# Shaping a minibinder to a bacterial DUF4387 protein

The binder covers a surface made mostly of β-strands on a bacterial DUF4387 domain-containing protein, where aromatic and aliphatic side chains lie among charged ones. The binder is a helical miniprotein of 69 residues.

Target sequence: MTTTTTTTTTTTDHRTIGDVAELVRSKNAGPFWVTLDVFCDDDASFALVAADGVVTESRIAAAYRVDADHVRIFRMPNIRVVKVSFPRRVSSGSALDHDVHAGQQHVPLQRIPLTPEVC

Starting binder: SPMKTIKELKAEARELVKELPPEVLEIAGIFGVSVIDENEEVEPKHLGMFIASYQAIVDILEAEIAARQ

Computed backbone of the complex, before any changes:
Amino acid sequence: MTTTTTTTTTTTDHRTIGDVAELVRSKNAGPFWVTLDVFCDDDASFALVAADGVVTESRIAAAYRVDADHVRIFRMPNIRVVKVSFPRRVSSGSALDHDVHAGQQHVPLQRIPLTPEVC
Amino acid sequence: SPMKTIKELKAEARELVKELPPEVLEIAGIFGVSVIDENEEVEPKHLGMFIASYQAIVDILEAEIAARQ
């Protein structure tokens, strides 16, 4: 009896926001807020990023360790942008501790999967 | 036809933020403070999408002001 844990390497859709977006950027919005933008080049890429269940309050809250109730998401089809905003997490740890990726605030958003979140 | 620059759009947004009451500052904090920050590096291929993004911020702020009259 062989119970092989088959690690199936599949080429099915494992794409992330970073795979289809033209640009993902972050900016500080004053001392207490982070704003992130997902810029898309065409309607097809925007449809993938803007689809229900892709960019969600819960996924953002988990990725950035913030309260989901404070996450704001704006879908701007006219300019093919999804904008995300939330309060900066107030960390009791050192701002420069060794797990800090200073200037890399956009990376967790880039890694969000295009597979819709199931309710 | 007139073409607005990122600098001009940021300046418009900064002035519009001054017209909004405190309860809208949370929204303005999300949009308006980012337009106050200067010295953005923008690759030429992304200039159009950045201009459009700042114009959308201006339009949102104008709509908020108009809604309160």

Every structure and every change in binding described here comes from computation, not experiment. Each mutant is compared with the reference, the best design so far, which is initially the starting binder. Residues belong to the binder unless marked as the target's.

## Helix 3 and the loop before it

What does M49→W do? In helix 3, M49 rests against target E22 and F39.

Prediction: Computed binding goes down, and the mutant has no reliable placement on the target. The rigid indole may not fit where flexible methionine does.

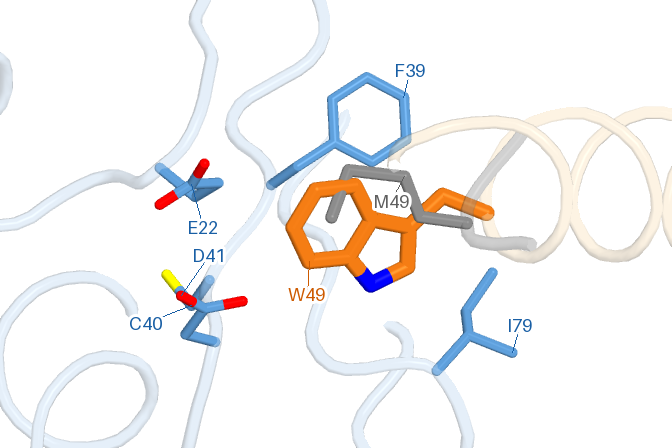
M49→W near target E22 and F39, with the old side chain in gray, the new one in orange and target residues in blue. The close-ups each come from a single predicted structure, whose polar contacts are dashed; the description keeps to bonds found in a majority of the models.

How does A56→I fare? Further along helix 3, A56 only grazes target I79.

Prediction: Predicted affinity decreases sharply, and the binding geometry becomes uncertain. A light contact need not mean spare room, and β-branched isoleucine also suits a helix less well than alanine.

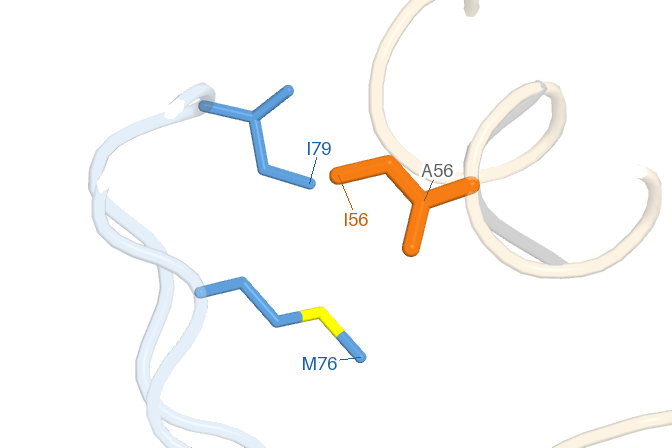
A56→I, overlaid on the reference pose, near target M76 and I79.

What follows from E40→A? This loop glutamate forms salt bridges with target R25 and K27.

Prediction: The mutant scores below the reference and has no dependable pose. Alanine has neither the reach nor the charge to pair with these basic residues, which probably explains the drop.

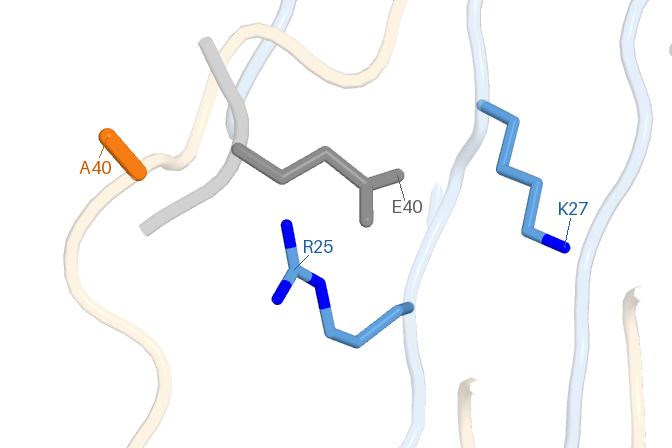
E40→A near target R25 and K27.

And E40→Q, which puts an amide in place of the carboxylate facing target R25 and K27?

Prediction: Predicted binding is reduced, again without a trustworthy pose. Glutamine keeps the length and can form hydrogen bonds, so the negative charge itself seems to matter.

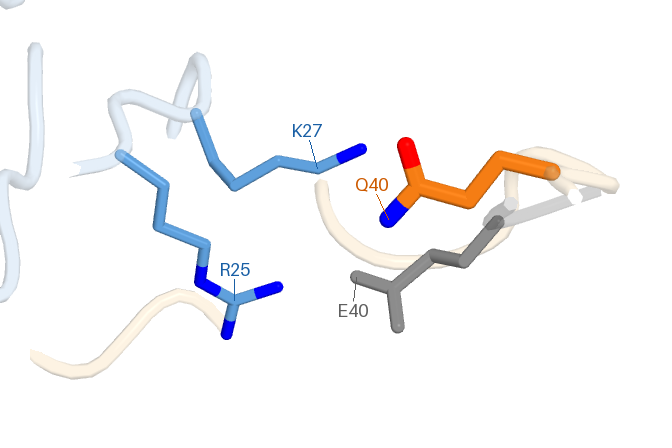
E40→Q, overlaid on the reference pose, near target R25 and K27.

What happens when E40→A, M49→W and A56→L are combined? The original residues meet target R25 and K27, target E22 and F39, and, lightly, target I79, respectively.

Prediction: Computed binding goes down steeply, with no settled pose. The first two swaps are each unfavorable alone and may compound; leucine's share is unknown.

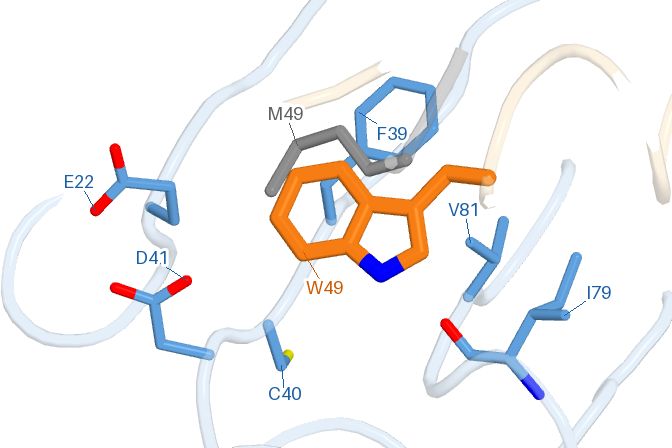
M49→W in the combined mutant, near target E22, F39 and I79.

## Across helices 2 and 3

What do I30→D, S34→L and A52→Y do together? In helix 2, I30 nestles among target W33, R72, F74 and S85, and its backbone hydrogen-bonds to target T35. S34 has no lasting contact, and A52 brushes target I79.

Prediction: The mutant scores far below the reference and cannot be placed reliably. Burying aspartate against aromatic rings is a plausible cause, though the two bulkier replacements could contribute.

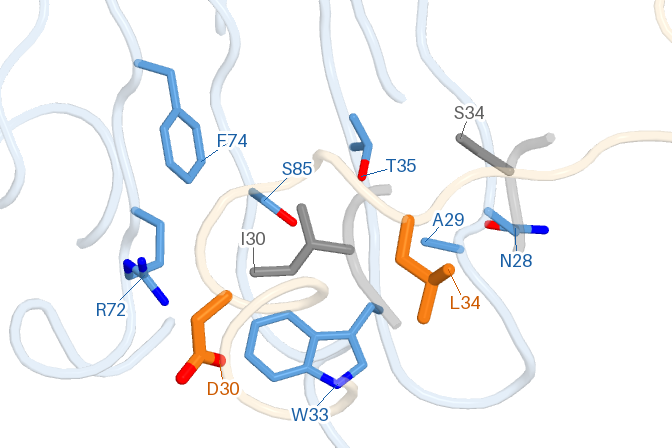
I30→D and S34→L, overlaid on the reference pose, near target W33, T35, R72 and F74.

How does helix 3 respond to K45→R, M49→Y and Y54→Q? K45 skims target E22, M49 lies against target E22 and F39, and Y54 just reaches target R25.

Prediction: Predicted affinity decreases greatly, leaving the pose in doubt. Another ring at 49 recalls the tryptophan result, but its effect cannot be separated from the others.

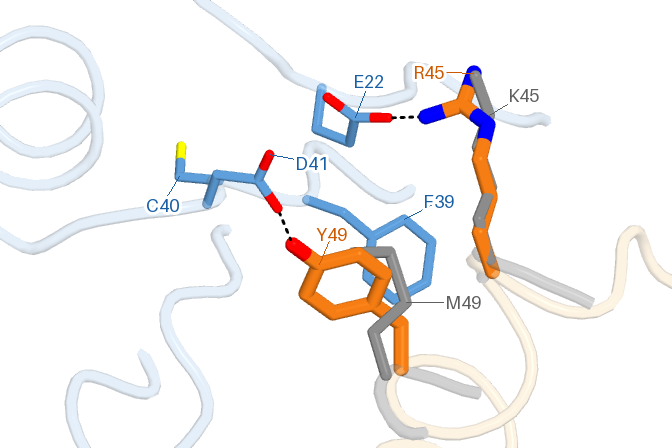
M49→Y and K45→R near target E22 and F39.

What about E26→M, H46→S and Y54→F? E26, in helix 2, leans on target W33. H46, in helix 3, hydrogen-bonds to target E22 and contacts target L23, while Y54 grazes target R25.

Prediction: Predicted binding is much reduced, and no clear pose emerges. Serine is probably too short to do histidine's work, although any of the swaps may share the blame.

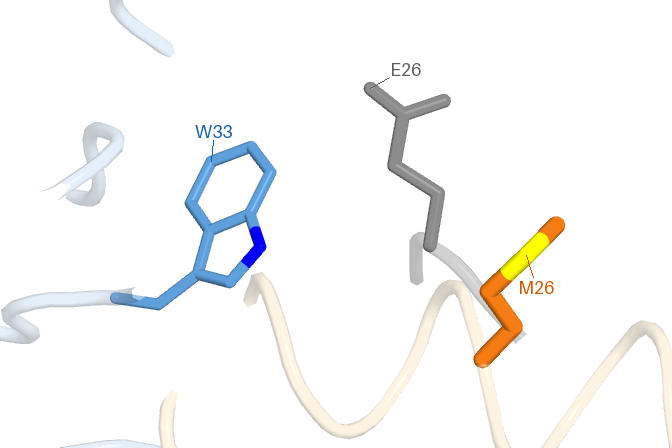
E26→M, overlaid on the reference pose, near target W33.

What comes of G29→Y, F31→L and D37→S? In helix 2, G29 brushes target A29, and F31 sits against target F74, M76 and K83. The loop residue D37 has no consistent partner.

Prediction: Computed binding falls a long way, and the arrangement of the complex is uncertain. Leucine may fill phenylalanine's space poorly, or tyrosine may crowd the gap left by glycine; this mutant cannot distinguish them.

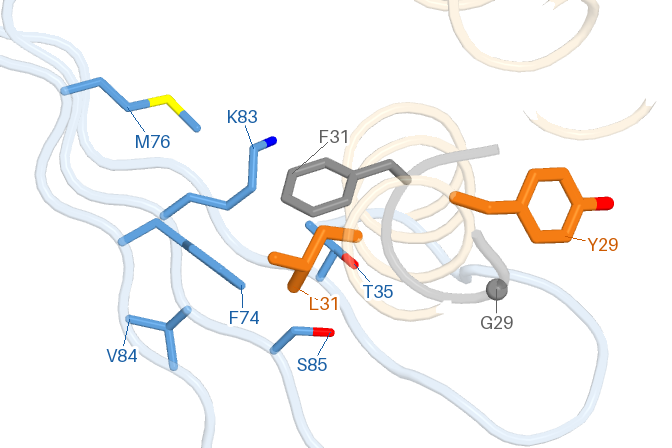
G29→Y and F31→L, overlaid on the reference pose, near target F74, M76 and K83.

What does E26→N do alone, where glutamate leans on target W33?

Prediction: Predicted binding is essentially unchanged, so the reference stays. The shorter asparagine only skims target W33, while Y54 gains a hydrogen bond to target R25. Either the lost contact matters little or the changes offset each other.

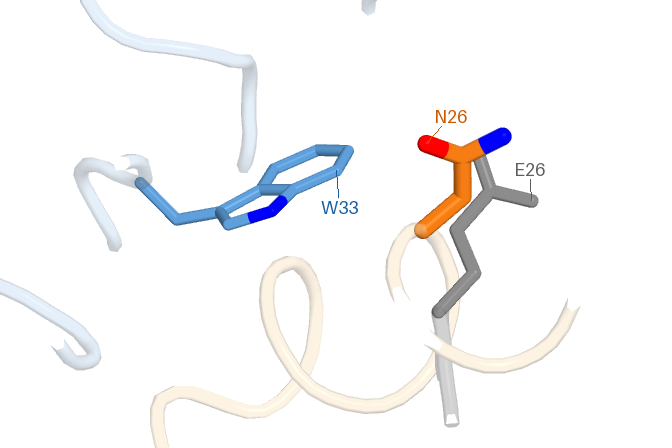
E26→N near target W33.

How does M49→L fare at methionine's site against target E22 and F39?

Prediction: The mutant scores below the reference, without a reliable pose. Leucine is similarly sized and hydrophobic, so, taken with tryptophan, it suggests a preference for a flexible, unbranched chain.

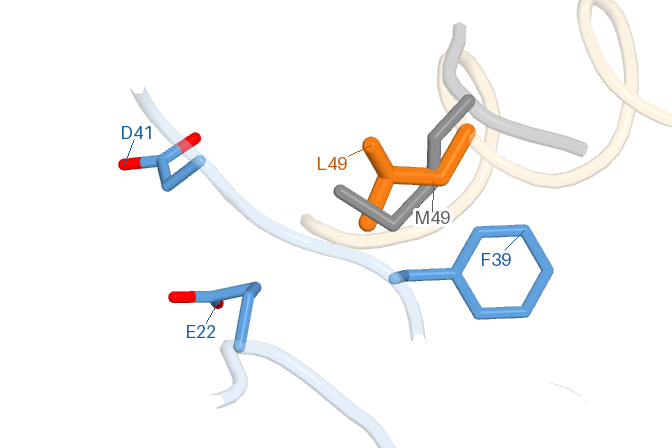
M49→L near target E22 and F39.

## The end of helix 2

What is the effect of V33→A? This valine makes no persistent contact with the target.

Prediction: Computed binding goes up, and the mutant becomes the reference. A33 fits against target A29 and W33. Elsewhere, binder D37 forms a salt bridge with target K27, and Y54 hydrogen-bonds to target R25. The smaller, helix-friendly residue may let the binder settle closer.

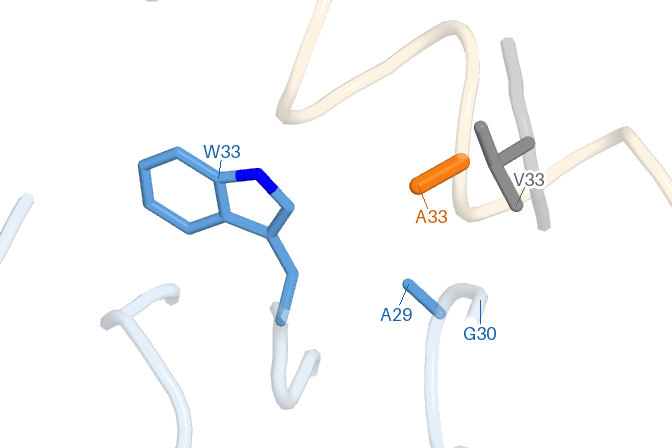
V33→A near target A29, G30 and W33.

What then of A33→M, replacing the alanine that meets target A29 and W33?

Prediction: Predicted affinity decreases, so alanine stays. Methionine contacts target A29 and G30 but loses target W33. With valine and methionine both behind alanine, this site appears to favor a small side chain.

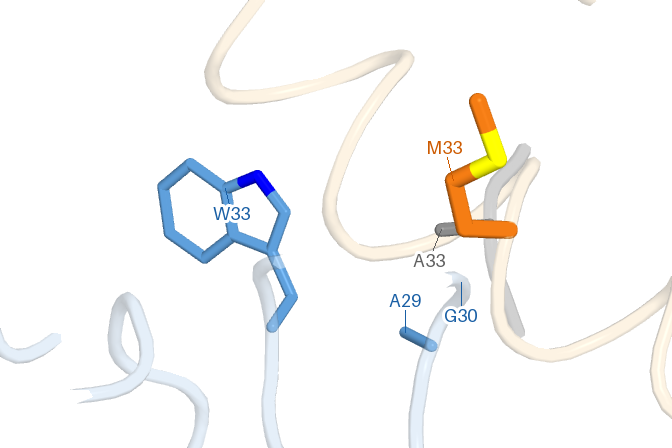
A33→M near target A29, G30 and W33.

## The middle of the target's sheet

What does S53→Y do? This helix 3 serine rests against target F39.

Prediction: Predicted affinity increases greatly, and the swap is carried forward. Tyrosine lies against target R25, D37, F39, I79 and V81, and hydrogen-bonds to target D37 and K83. Its ring probably fills space that serine leaves empty, while its hydroxyl satisfies polar groups there.

The neighbors adjust too. S34 gains a hydrogen bond to target K83, and M49 moves from target E22 to target L23. F50 loses contact with target R25, and A52 eases away from target I79.

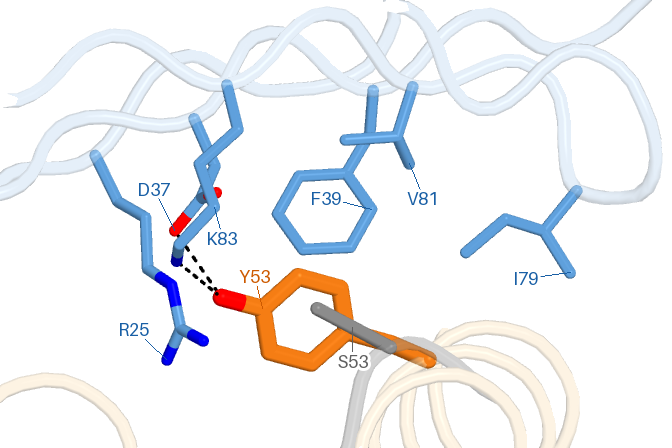
S53→Y among target R25, D37, F39, I79, V81 and K83.

How do I36→L, M49→K and A52→G fare? In the loop, I36 touches target A29. M49 now lies against target L23 and F39, and A52 grazes target I79.

Prediction: The mutant scores far below the reference. L36 and G52 keep similar contacts. K49 retains target F39 and forms a salt bridge with target D41, but loses target L23. F50 regains target R25, while H46 loses its hydrogen bond to target E22. The new ion pair may not repay those losses, and glycine may weaken the helix.

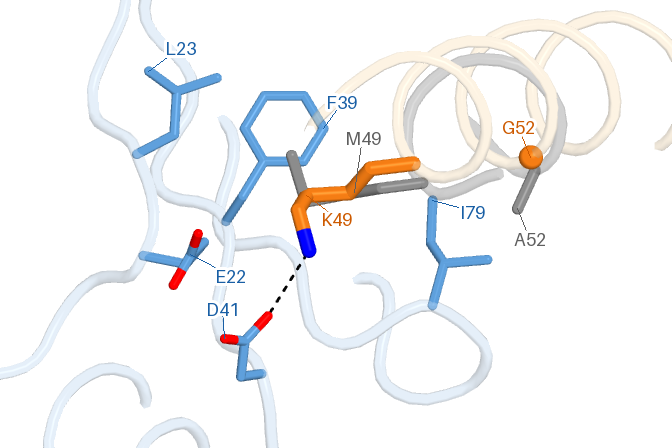
M49→K and A52→G near target L23, F39, D41 and I79.

What happens with S34→D, where serine hydrogen-bonds to target K83?

Prediction: Computed binding goes down. Aspartate forms a salt bridge with target K83 but also sits close to target D37. Repulsion between the acids probably outweighs the attraction, making a neutral hydroxyl the better partner.

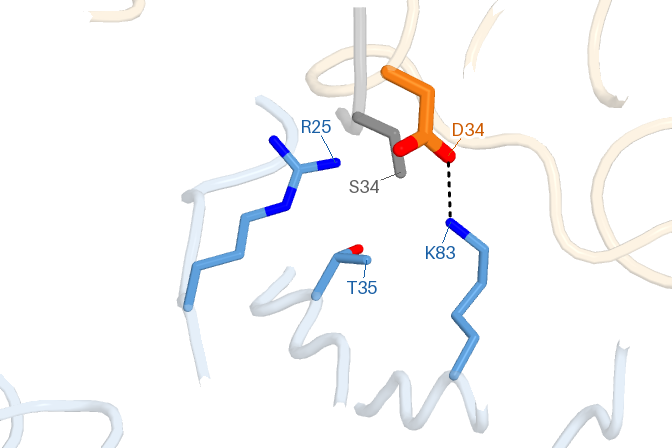
S34→D near target R25, T35 and K83.

## Around the rim of the interface

What results from E26→F, M49→K and Y54→W? In this reference, E26 forms a salt bridge with target R72, M49 contacts target L23 and F39, and Y54 hydrogen-bonds to target R25.

Prediction: Predicted binding is greatly reduced, and the binder shifts. F26 meets target W33 instead of target R72, K49 pairs with target D41 but leaves target L23, and W54 finds no stable partner. F31 loses target F74, and S34 its bond to target K83. New contacts from V35 and F50 apparently do not compensate, and no single swap can be held responsible.

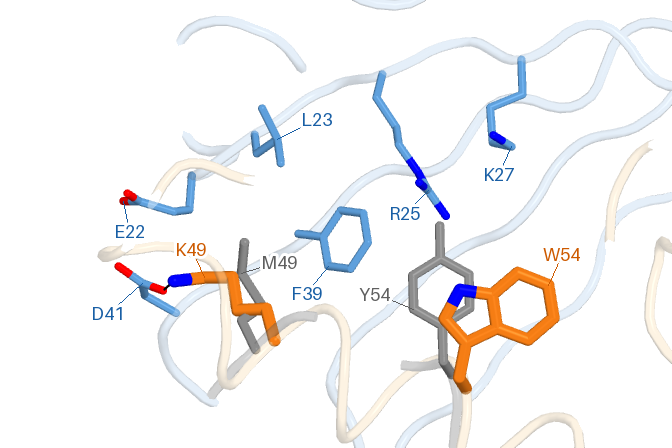
M49→K and Y54→W near target L23, R25, F39 and D41.

How about E26→L, A33→Q and A52→D? E26 pairs with target R72, A33 touches target A29, and A52 brushes target I79.

Prediction: Predicted affinity decreases sharply, with no dependable pose. Removing a salt bridge, enlarging residue 33 and putting a charge beside a hydrophobic residue could each contribute.

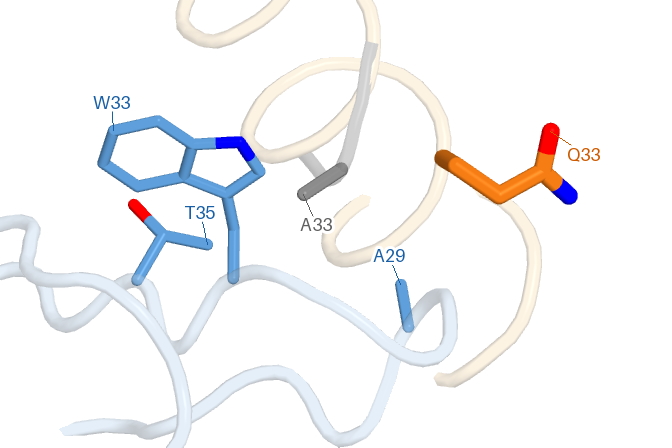
A33→Q, overlaid on the reference pose, near target A29, W33 and T35.

What do I27→L, G29→Q and V42→I do together? Neither I27 in helix 2 nor V42 in the loop has a lasting target contact, and G29 now grazes target W33.

Prediction: The mutant scores above the reference and replaces it. L27 reaches target F74, and Q29 both lies against target W33 and hydrogen-bonds to it. I42 stays clear of the target, and E38 takes over from binder D37 in pairing with target K27. The added aromatic contacts and a steadier helix may explain the gain, but no swap is tested alone.

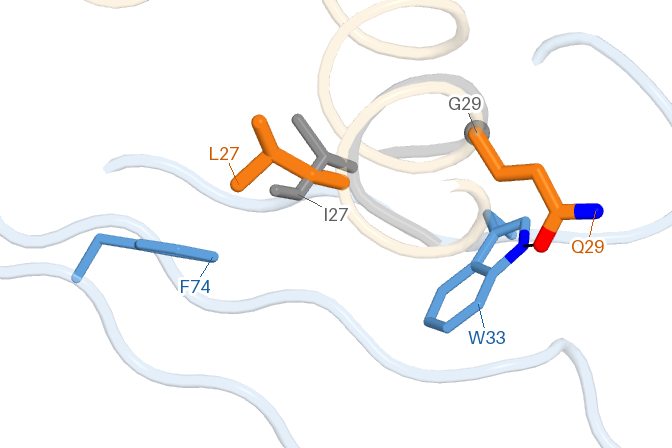
G29→Q and I27→L near target W33 and F74.

## The resulting binder

The best design carries I27→L, G29→Q, V33→A, V42→I and S53→Y. Its computed binding is far above that of the starting binder, and its interface is modelled with confidence.

Final binder: SPMKTIKELKAEARELVKELPPEVLELAQIFGASVIDENEEIEPKHLGMFIAYYQAIVDILEAEIAARQ

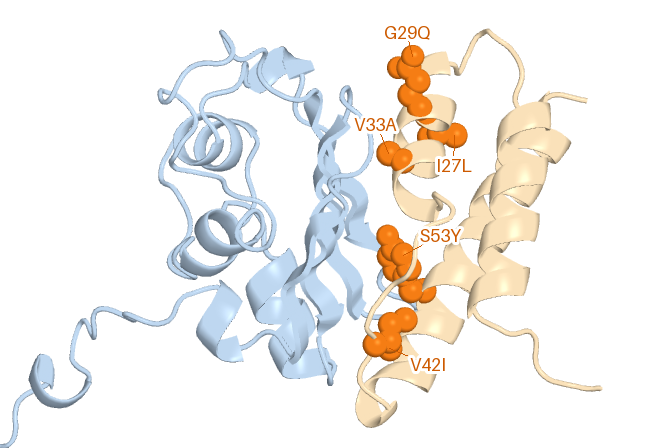
The final complex, with the target in pale blue, the binder in pale orange and side chains that differ from the start as orange spheres.

## What this target wants

The predictions favor tyrosine at binder position 53, with its ring against target F39, I79 and V81 and its hydroxyl among target R25, D37 and K83. Nearby, they favor methionine at 49 for target L23 and F39, neutral serine at 34 for target K83, and a negative charge at 40 for target R25 and K27. Alanine is preferred over larger residues at 33 and 56.

Less directly, they support hydrophobic L27 and I30 against target F74, F31 against target K83, and Q29 against target W33. H46 meets target E22, and Y54 meets target R25. These positions are changed only in combinations, and F50, beside target L23 and F39, is never varied.

The predictions argue against a ring or branched chain at 49, extra bulk at 33 or 56, neutralizing E40, and placing an acid beside target D37. A new salt bridge is no guarantee of better predicted binding when it brings like charges together or accompanies lost hydrophobic contact.